Designing an antibody Fv against general stress protein CsbD

The target is general stress protein CsbD from Bacteroidota: MKEYELKIECSWDEVKEMLQEIEIDLTDEDLAYEQGQEKELLDRLSRKLNISVPEVKAWIESVSHNRGVAG

The starting Fv, numbered sequentially along each chain, is: VH: EVTLKESGPALVKPTQTLTLTCTFSGFDFNKENSRAGWIRQPPGKALEWLANIDSDDNKYYNPSLKNRLTISKDTSKNQVVLTMTNMDPVDTATYYCAREFTKILDVWGQGTMVTVSS VL: DIQMTQSPSSLSASVGDRVTITCLASEDVGINLAWYQQKPGKAPKLLIYAAFILQSGVPSRFSGSGSGTDYTLTISSLQPEDFATYYCQQSDSDSWTFGGGTKVEIK

Predicted structure:
């Protein structure tokens, strides 16, 4: 299902760091992810943040695409 | 799709209390991490932030208006409510509600025009 | 309160022009800076958050830059649909403030 496809354009560590800077309440456990675990990640964040899975996907992909922010 | 709709009176007399409601569709305020805010805009003028309510029911108000404003959630109706006391003609504006996500206002209502006049 | 001074208050430009709008914060706001676009009779629309990050669906001709107190919104090649008023907004403090707006008009 395309809503669980996640296109990451930089390292996951870089994405995590930026997401935690934007939303300080996100823990490393909230952001636990390895390739192939997209559904688990997106569902977990959707519950925690009270936004839809497509909204979580869009948020992560926008952050990933805009690498070099704060640089 | 998340949408917001403001409702309340279009005309209010000076000194009256304004009550506005914001109804969410496609978004569930019964869930814990629900945040929202209110913004106004006098005709031809800049946006002015009024109030936010966060997921822990903490309330934040524009300091210049804080003694006139009350923000609250009505989760049974999927609504956020703004009350503003002692209305004056200078308070004539379009009032917007918005969903807050990560300290930004990512979804806005269409706005409702409130005129304060005798 | 953190004051947001936006400049210019208005500008005239042609389609295809590079447009730059600045926002000066009275205090360091870090990444807690957003840009909104508003067309006449419409609600504002989020363009950029965290100073640099484009909201989903926003065209890549929009970009945000800056840090500390000085922030810039750039439109690399102005399009007809970009004629609007633009607002910056800080969310670093418990009391949010908008800039005064920049009206971008047809030359």
């Amino acid at each position: 299902m395309k809503e669980y496809e996640l296109k990451i354009e930089c390292s996951w560590d870089e994405v995590k760091e930026m997401l935690q800077e934007i939303e300080i309440d996100l823990t490393d456990e909230d952001l636990a992810y390895e390739q192939g675990q997209e559904k688990e990640l997106l569902d977990r964040l959707s519950r925690k943040l009270n936004i839809s899975v497509p909204e979580v996907k869009a948020w992560i992909e926008s952050v990933s695409h805009n690498r070099g922010v704060a640089g | 799709e998340v949408t917001l709709k403001e409702s309340g009176p279009a005309l209010v007399k000076p000194t009256q209390t304004l009550t506005l409601t914001c109804t969410f569709s496609g978004f569930d305020f019964n869930k814990e991490n629900s945040r929202a805010g209110w913004i106004r805009q006098p005709p031809g003028k800049a946006l002015e932030w009024l109030a936010n309510i966060d997921s822990d029911d903490n309330k934040y108000y524009n300091p210049s208006l804080k003694n006139r404003l009350t923000i609250s959630k009505d989760t049974s109706k999927n609504q956020v409510v703004l009350t503003m006391t002692n209305m004056d003609p200078v308070d004539t504006a379009t009032y917007y509600c918005a969903r807050e996500f990560t300290k930004i206002l990512d979804v806005w209502g269409q706005g409702t025009m409130v005129t304060v006049s005798s | 309160d953190i004051q947001m001074t936006q400049s210019p208050s208005s500008l005239s430009a042609s389609v295809g022009d590079r447009v730059t709008i600045t926002c000066l914060a009275s205090e360091d706001v870090g990444i807690n800076l957003a840009w909104y676009q508003q067309k006449p009779g419409k609600a504002p629309k989020l363009l950029i958050y965290a100073a640099f990050i484009l909201q989903s669906g926003v065209p890549s001709r929009f970009s945000g830059s800056g840090s500390g107190t000085d922030y810039t919104l750039t439109i690399s090649s102005l399009q007809p649909e970009d004629f609007a008023t633009y607002y910056c907004q800080q969310s670093d403090s418990d009391s949010w403030t908008f800039g005064g707006g920049t009206k971008v008009e047809i030359k």

All structures and effects on binding described here come from computational prediction, and none was measured in a laboratory.

The first mutant is light I53Y in CDR-L2, where isoleucine touches target Met18, Ser62, Val63 and Asn66. The replacement is predicted to be neutral and is not kept. Tyrosine trades target Ser62 for Ile22, and gains by nearby light residues may be offset by heavy-chain contacts lost at target Asn50.

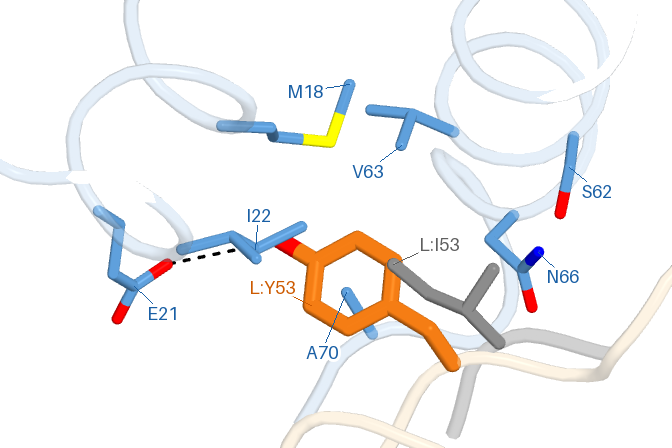
Light I53Y near target Met18, Val63 and Asn66, with the old side chain gray, the new one orange and target residues blue. Only one of the repeated predictions is pictured each time, with dashes for its possible hydrogen bonds; the text follows the consensus of the predictions, so the two can differ.

Heavy N33D alters a CDR-H1 asparagine that hydrogen bonds to the backbone of target Lys48 and touches Leu49. The mutant ranks lower and is dropped. Its placement is uncertain, but aspartate cannot donate a side-chain hydrogen bond, which may matter here.

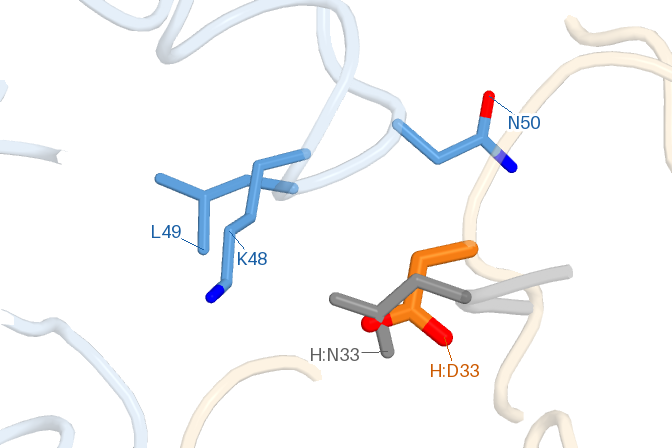
Heavy N33D overlaid on the earlier pose, with target Lys48, Leu49 and Asn50.

Light Y49T replaces a framework tyrosine resting against target Trp59. This is predicted to weaken binding, so tyrosine stays. No reliable complex emerges; perhaps the design at this stage depends on the ring's reach.

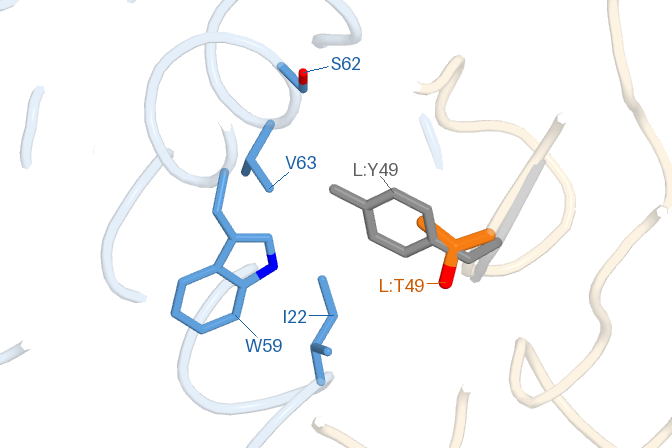
Light Y49T overlaid on the earlier pose, with target Trp59 and Ser62.

Heavy D56K reverses the charge of a CDR-H2 residue with no consistent target contact. Predicted affinity rises, and the mutant becomes the working design. Lysine has no steady partner either, and heavy Asn33 loses its bond to target Lys48, so contacts do not explain the gain. General attraction to the acidic target is one possibility.

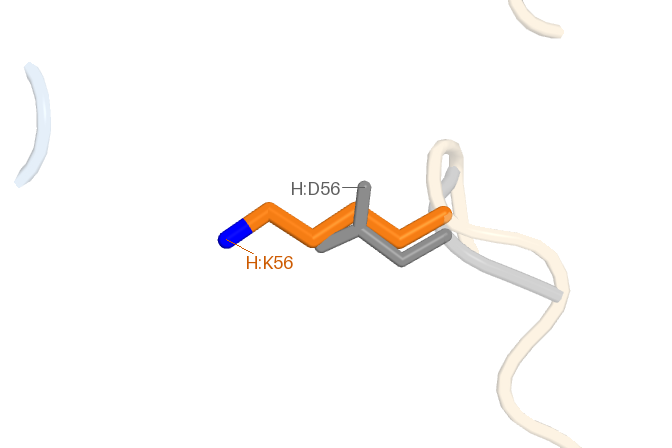
Heavy D56K, with no target residue close enough to draw.

Heavy S34E changes a CDR-H1 serine that now only grazes target Asn50. The modelled interaction gets much weaker, and serine is retained. The mutant cannot be placed reliably, possibly because a long, charged side chain fits poorly here.

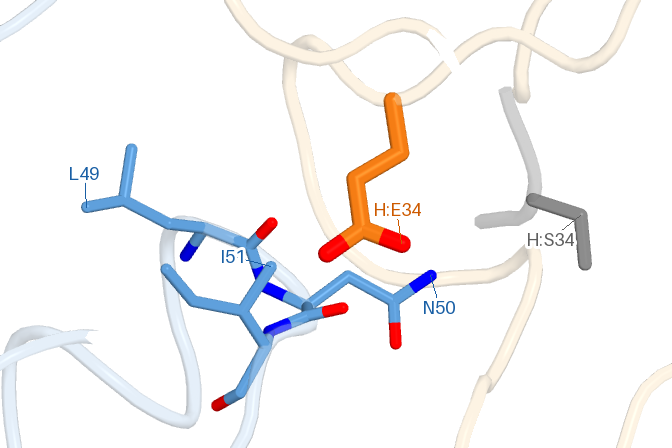
Heavy S34E overlaid on the earlier pose, with target Leu49, Asn50 and Ile51.

In CDR-L1, light N32W replaces an asparagine with no regular target partner. It is predicted to be beneficial and joins the working design. Tryptophan reaches target Ile22, probably burying more of that hydrophobic side chain.

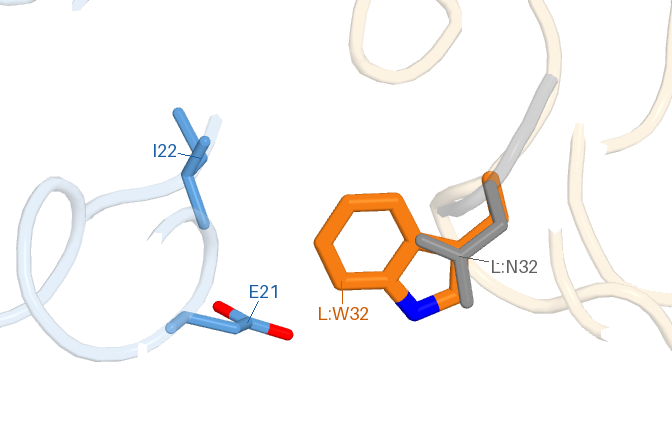
Light N32W with target Glu21 and Ile22.

Heavy F29L replaces a CDR-H1 phenylalanine lying against target Asn50. Predicted affinity falls sharply, and the mutant is discarded. Leucine loses the contact, while heavy Phe27, Asp28 and Lys31 engage target Asn50 and heavy Asn30 releases it. The ring may therefore help position the whole loop.

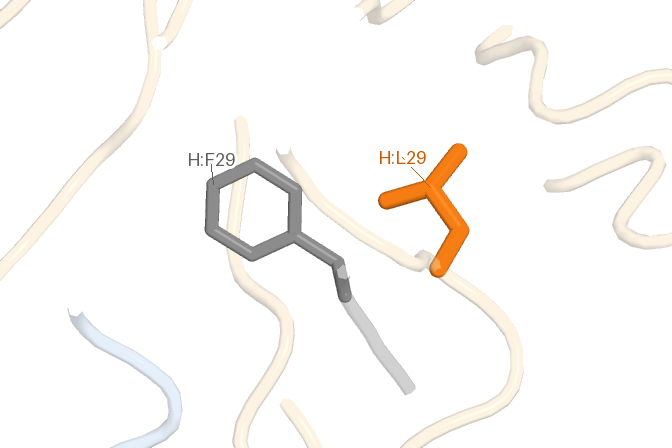
Heavy F29L with the old binder overlaid on the new pose and no target residue close enough to draw.

Heavy R99K alters the CDR-H3 arginine that forms a salt bridge with target Glu55. The mutant ranks far lower and is set aside. Its binding geometry is unresolved, suggesting that charge alone cannot substitute for arginine's reach and forked hydrogen-bonding group.

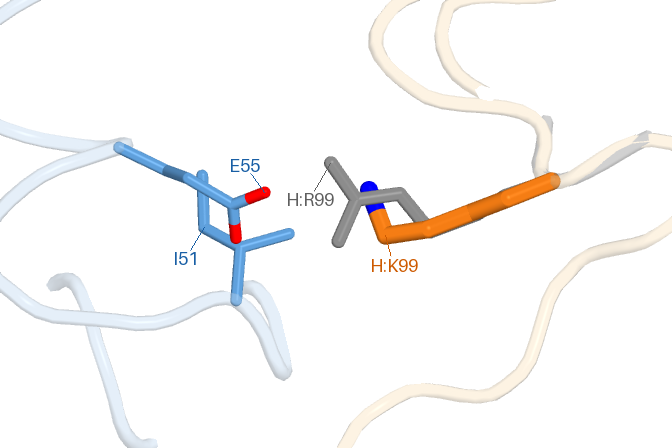
Heavy R99K overlaid on the earlier pose, with target Ile51 and Glu55.

Heavy R99V puts valine in place of the same salt-bridging arginine. This is predicted to be strongly deleterious, so arginine stays. Again the complex is uncertain, consistent with a need for the pairing with target Glu55.

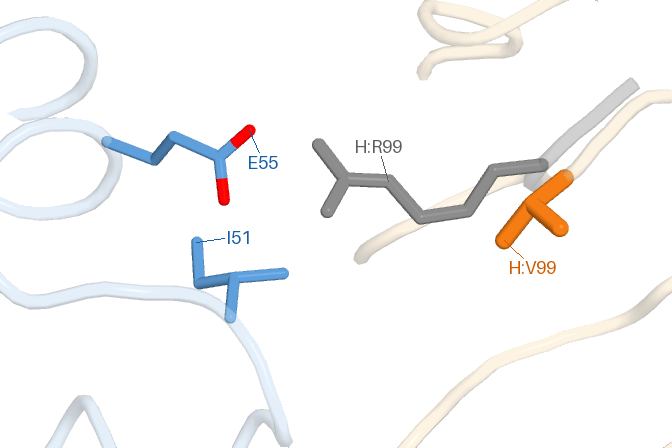
Heavy R99V overlaid on the earlier pose, with target Ile51 and Glu55.

Light F52D changes a CDR-L2 phenylalanine touching target Met18 and Asn66. The modelled interaction gets stronger, and the replacement is carried forward. Aspartate hydrogen bonds to target Asn66 through both backbone and side chain, which probably suits that polar amide better than a ring does.

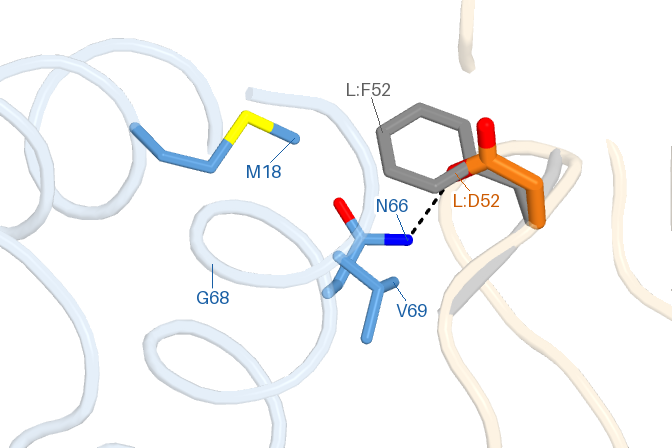
Light F52D with target Met18 and Asn66.

Light I31W enlarges a CDR-L1 isoleucine that sits against target Glu21. It is predicted to weaken binding greatly and is not adopted. Tryptophan contacts target Met18 instead, perhaps because its ring cannot reproduce isoleucine's fit.

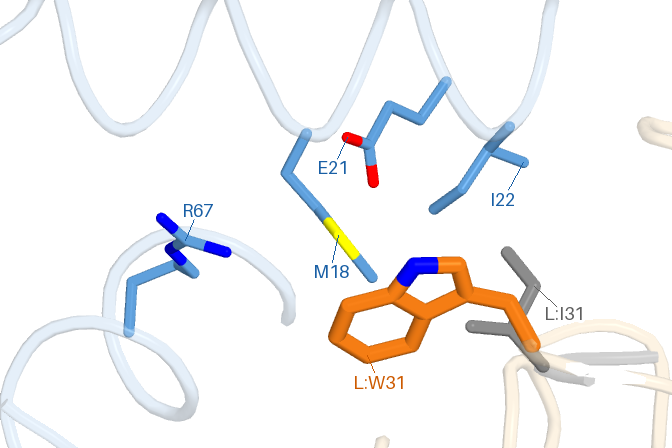
Light I31W with target Met18 and Glu21.

Heavy N30H replaces a CDR-H1 residue that makes a backbone hydrogen bond to target Asn50. Predicted affinity is about unchanged, and asparagine remains. Heavy Asn33 loses a contact with target Asn50, but histidine preserves the bond, plausibly because it depends little on the side chain.

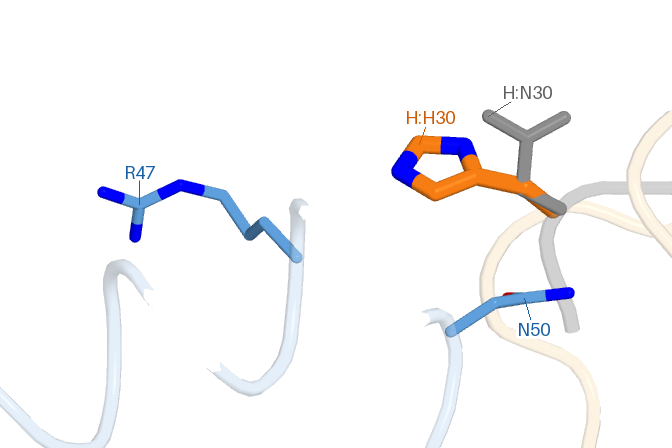
Heavy N30H with target Arg47 and Asn50.

Heavy F101L changes the CDR-H3 phenylalanine nestled against target Leu49, Ile51 and Trp59. Predicted affinity falls steeply, so phenylalanine stays. The mutant has no dependable placement on the target. Leucine is still hydrophobic, but it may lack the broad, flat surface needed to span all three residues.

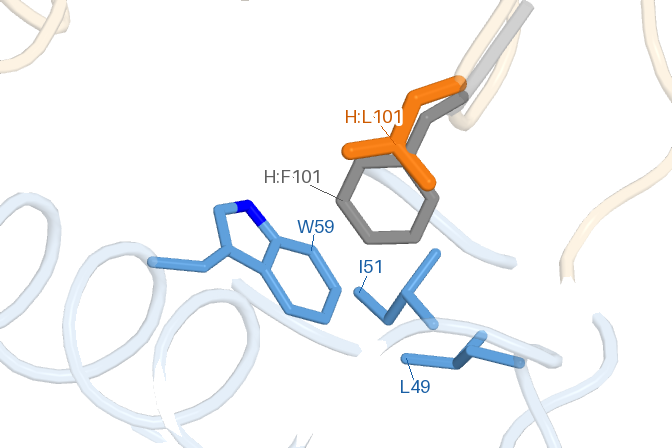
Heavy F101L with target Leu49, Ile51 and Trp59.

Light Y49T is now made in the updated working design, where tyrosine still touches target Trp59. This time it is predicted to be neutral, and it is not kept. Threonine makes no lasting contact. The replacements adopted in between may make that loss tolerable, so an outcome need not transfer between backgrounds.

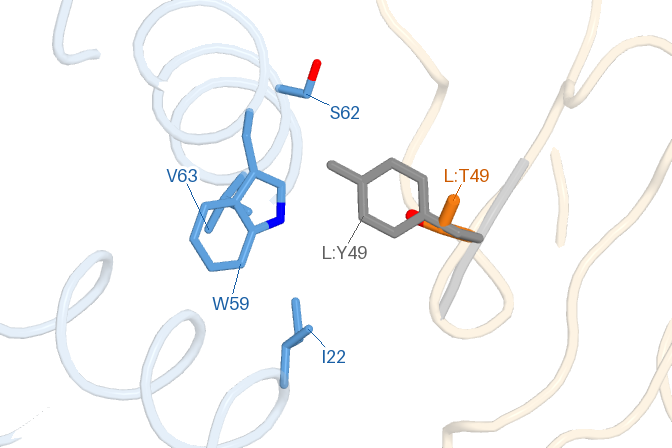
Light Y49T with target Ile22, Trp59, Ser62 and Val63.

Light I31H puts histidine in place of the isoleucine beside target Glu21. The modelled interaction gets far weaker, and isoleucine is retained. Histidine still touches target Glu21, but heavy Phe27 leaves target Ser52, heavy Asn30 loses its bond to target Asn50, and heavy Lys56 loses a salt bridge it has by now formed with target Asp25. As with tryptophan, a ring may fit poorly here, in this case perhaps shifting how the whole Fv sits.

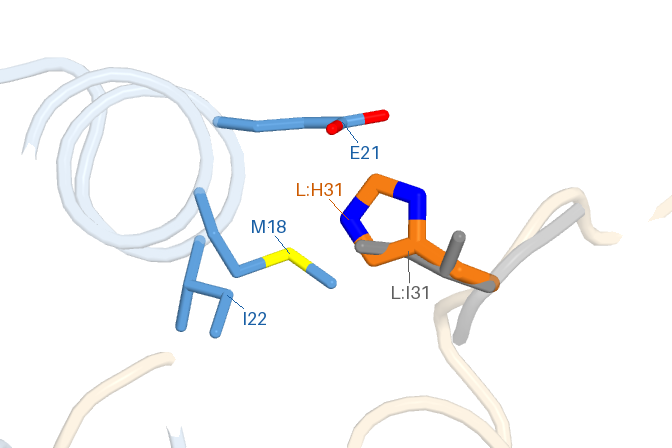
Light I31H with target Met18, Glu21 and Ile22.

Light Y49F removes the hydroxyl from the framework tyrosine that lies against target Trp59. This is predicted to strengthen binding, and the mutant becomes the working design. Phenylalanine keeps target Trp59 and adds Ser62, although the salt bridge between heavy Lys56 and target Asp25 is lost. Taken with the threonine mutants, this suggests that the ring supplies the useful contact and settles better without its hydroxyl.

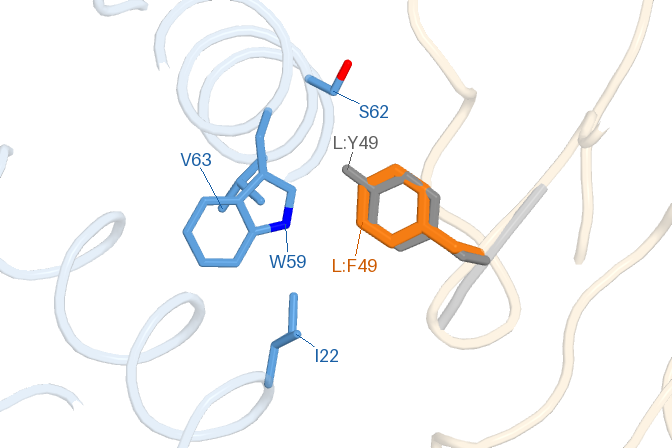
Light Y49F with target Ile22, Trp59, Ser62 and Val63.

Heavy F101G removes the side chain that meets target Leu49, Ile51 and Trp59. The mutant ranks much lower and is discarded. Its complex cannot be modelled with confidence. Glycine offers nothing to cover this hydrophobic patch, and together with the leucine result this points to a need for the full ring.

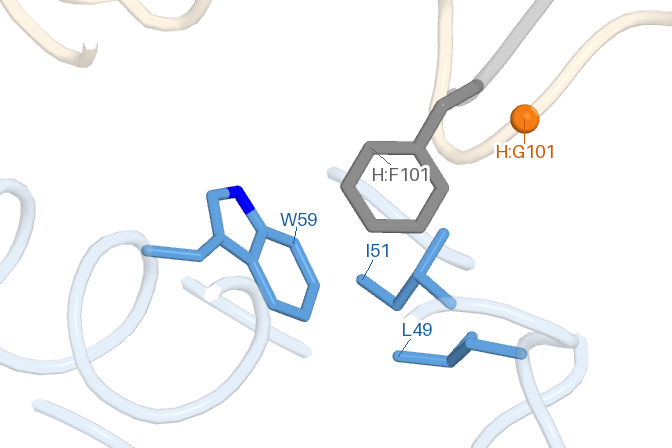
Heavy F101G with target Leu49, Ile51 and Trp59.

The best design overall carries heavy D56K with light N32W, Y49F and F52D. It ranks far higher than the starting Fv, and its interface is predicted with confidence. Its sequence is: VH: EVTLKESGPALVKPTQTLTLTCTFSGFDFNKENSRAGWIRQPPGKALEWLANIDSKDNKYYNPSLKNRLTISKDTSKNQVVLTMTNMDPVDTATYYCAREFTKILDVWGQGTMVTVSS VL: DIQMTQSPSSLSASVGDRVTITCLASEDVGIWLAWYQQKPGKAPKLLIFAADILQSGVPSRFSGSGSGTDYTLTISSLQPEDFATYYCQQSDSDSWTFGGGTKVEIK

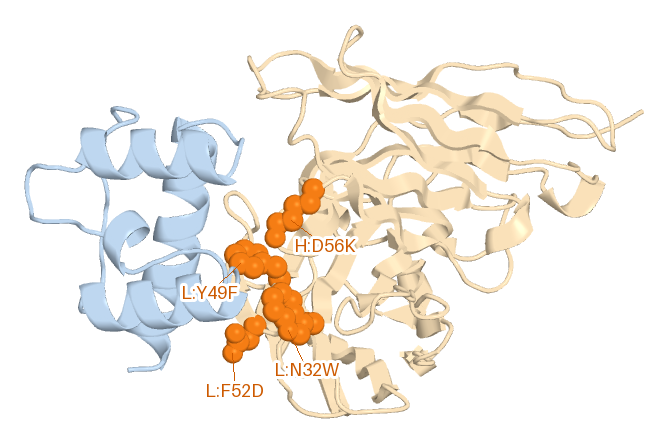
The whole final complex, with the target pale blue, the binder pale orange and the side chains that differ from the start as orange spheres.

Against this target, the predictions favor a binder that covers the hydrophobic surface around target Ile22 and Trp59 and adds specific polar contacts beside it. In the heavy chain, that means phenylalanine at 101 against target Leu49, Ile51 and Trp59, arginine at 99 paired with target Glu55, and phenylalanine at 29 in a loop whose backbone holds target Asn50. Lysine is preferred to aspartate at heavy 56, though no lasting contact accounts for it. In the light chain, the predictions favor isoleucine at 31 against target Glu21, tryptophan at 32 on target Ile22, phenylalanine at 49 on target Trp59 and Ser62, and aspartate at 52 bonded to target Asn66. Light 53 accepts either isoleucine or tyrosine, and heavy 30 either asparagine or histidine.

The predictions argue against shrinking heavy Phe29 or Phe101, even to leucine, and against exchanging heavy Arg99, even for lysine. They also disfavor the acidic side chains tried at heavy 33 and 34, and the rings tried at light 31.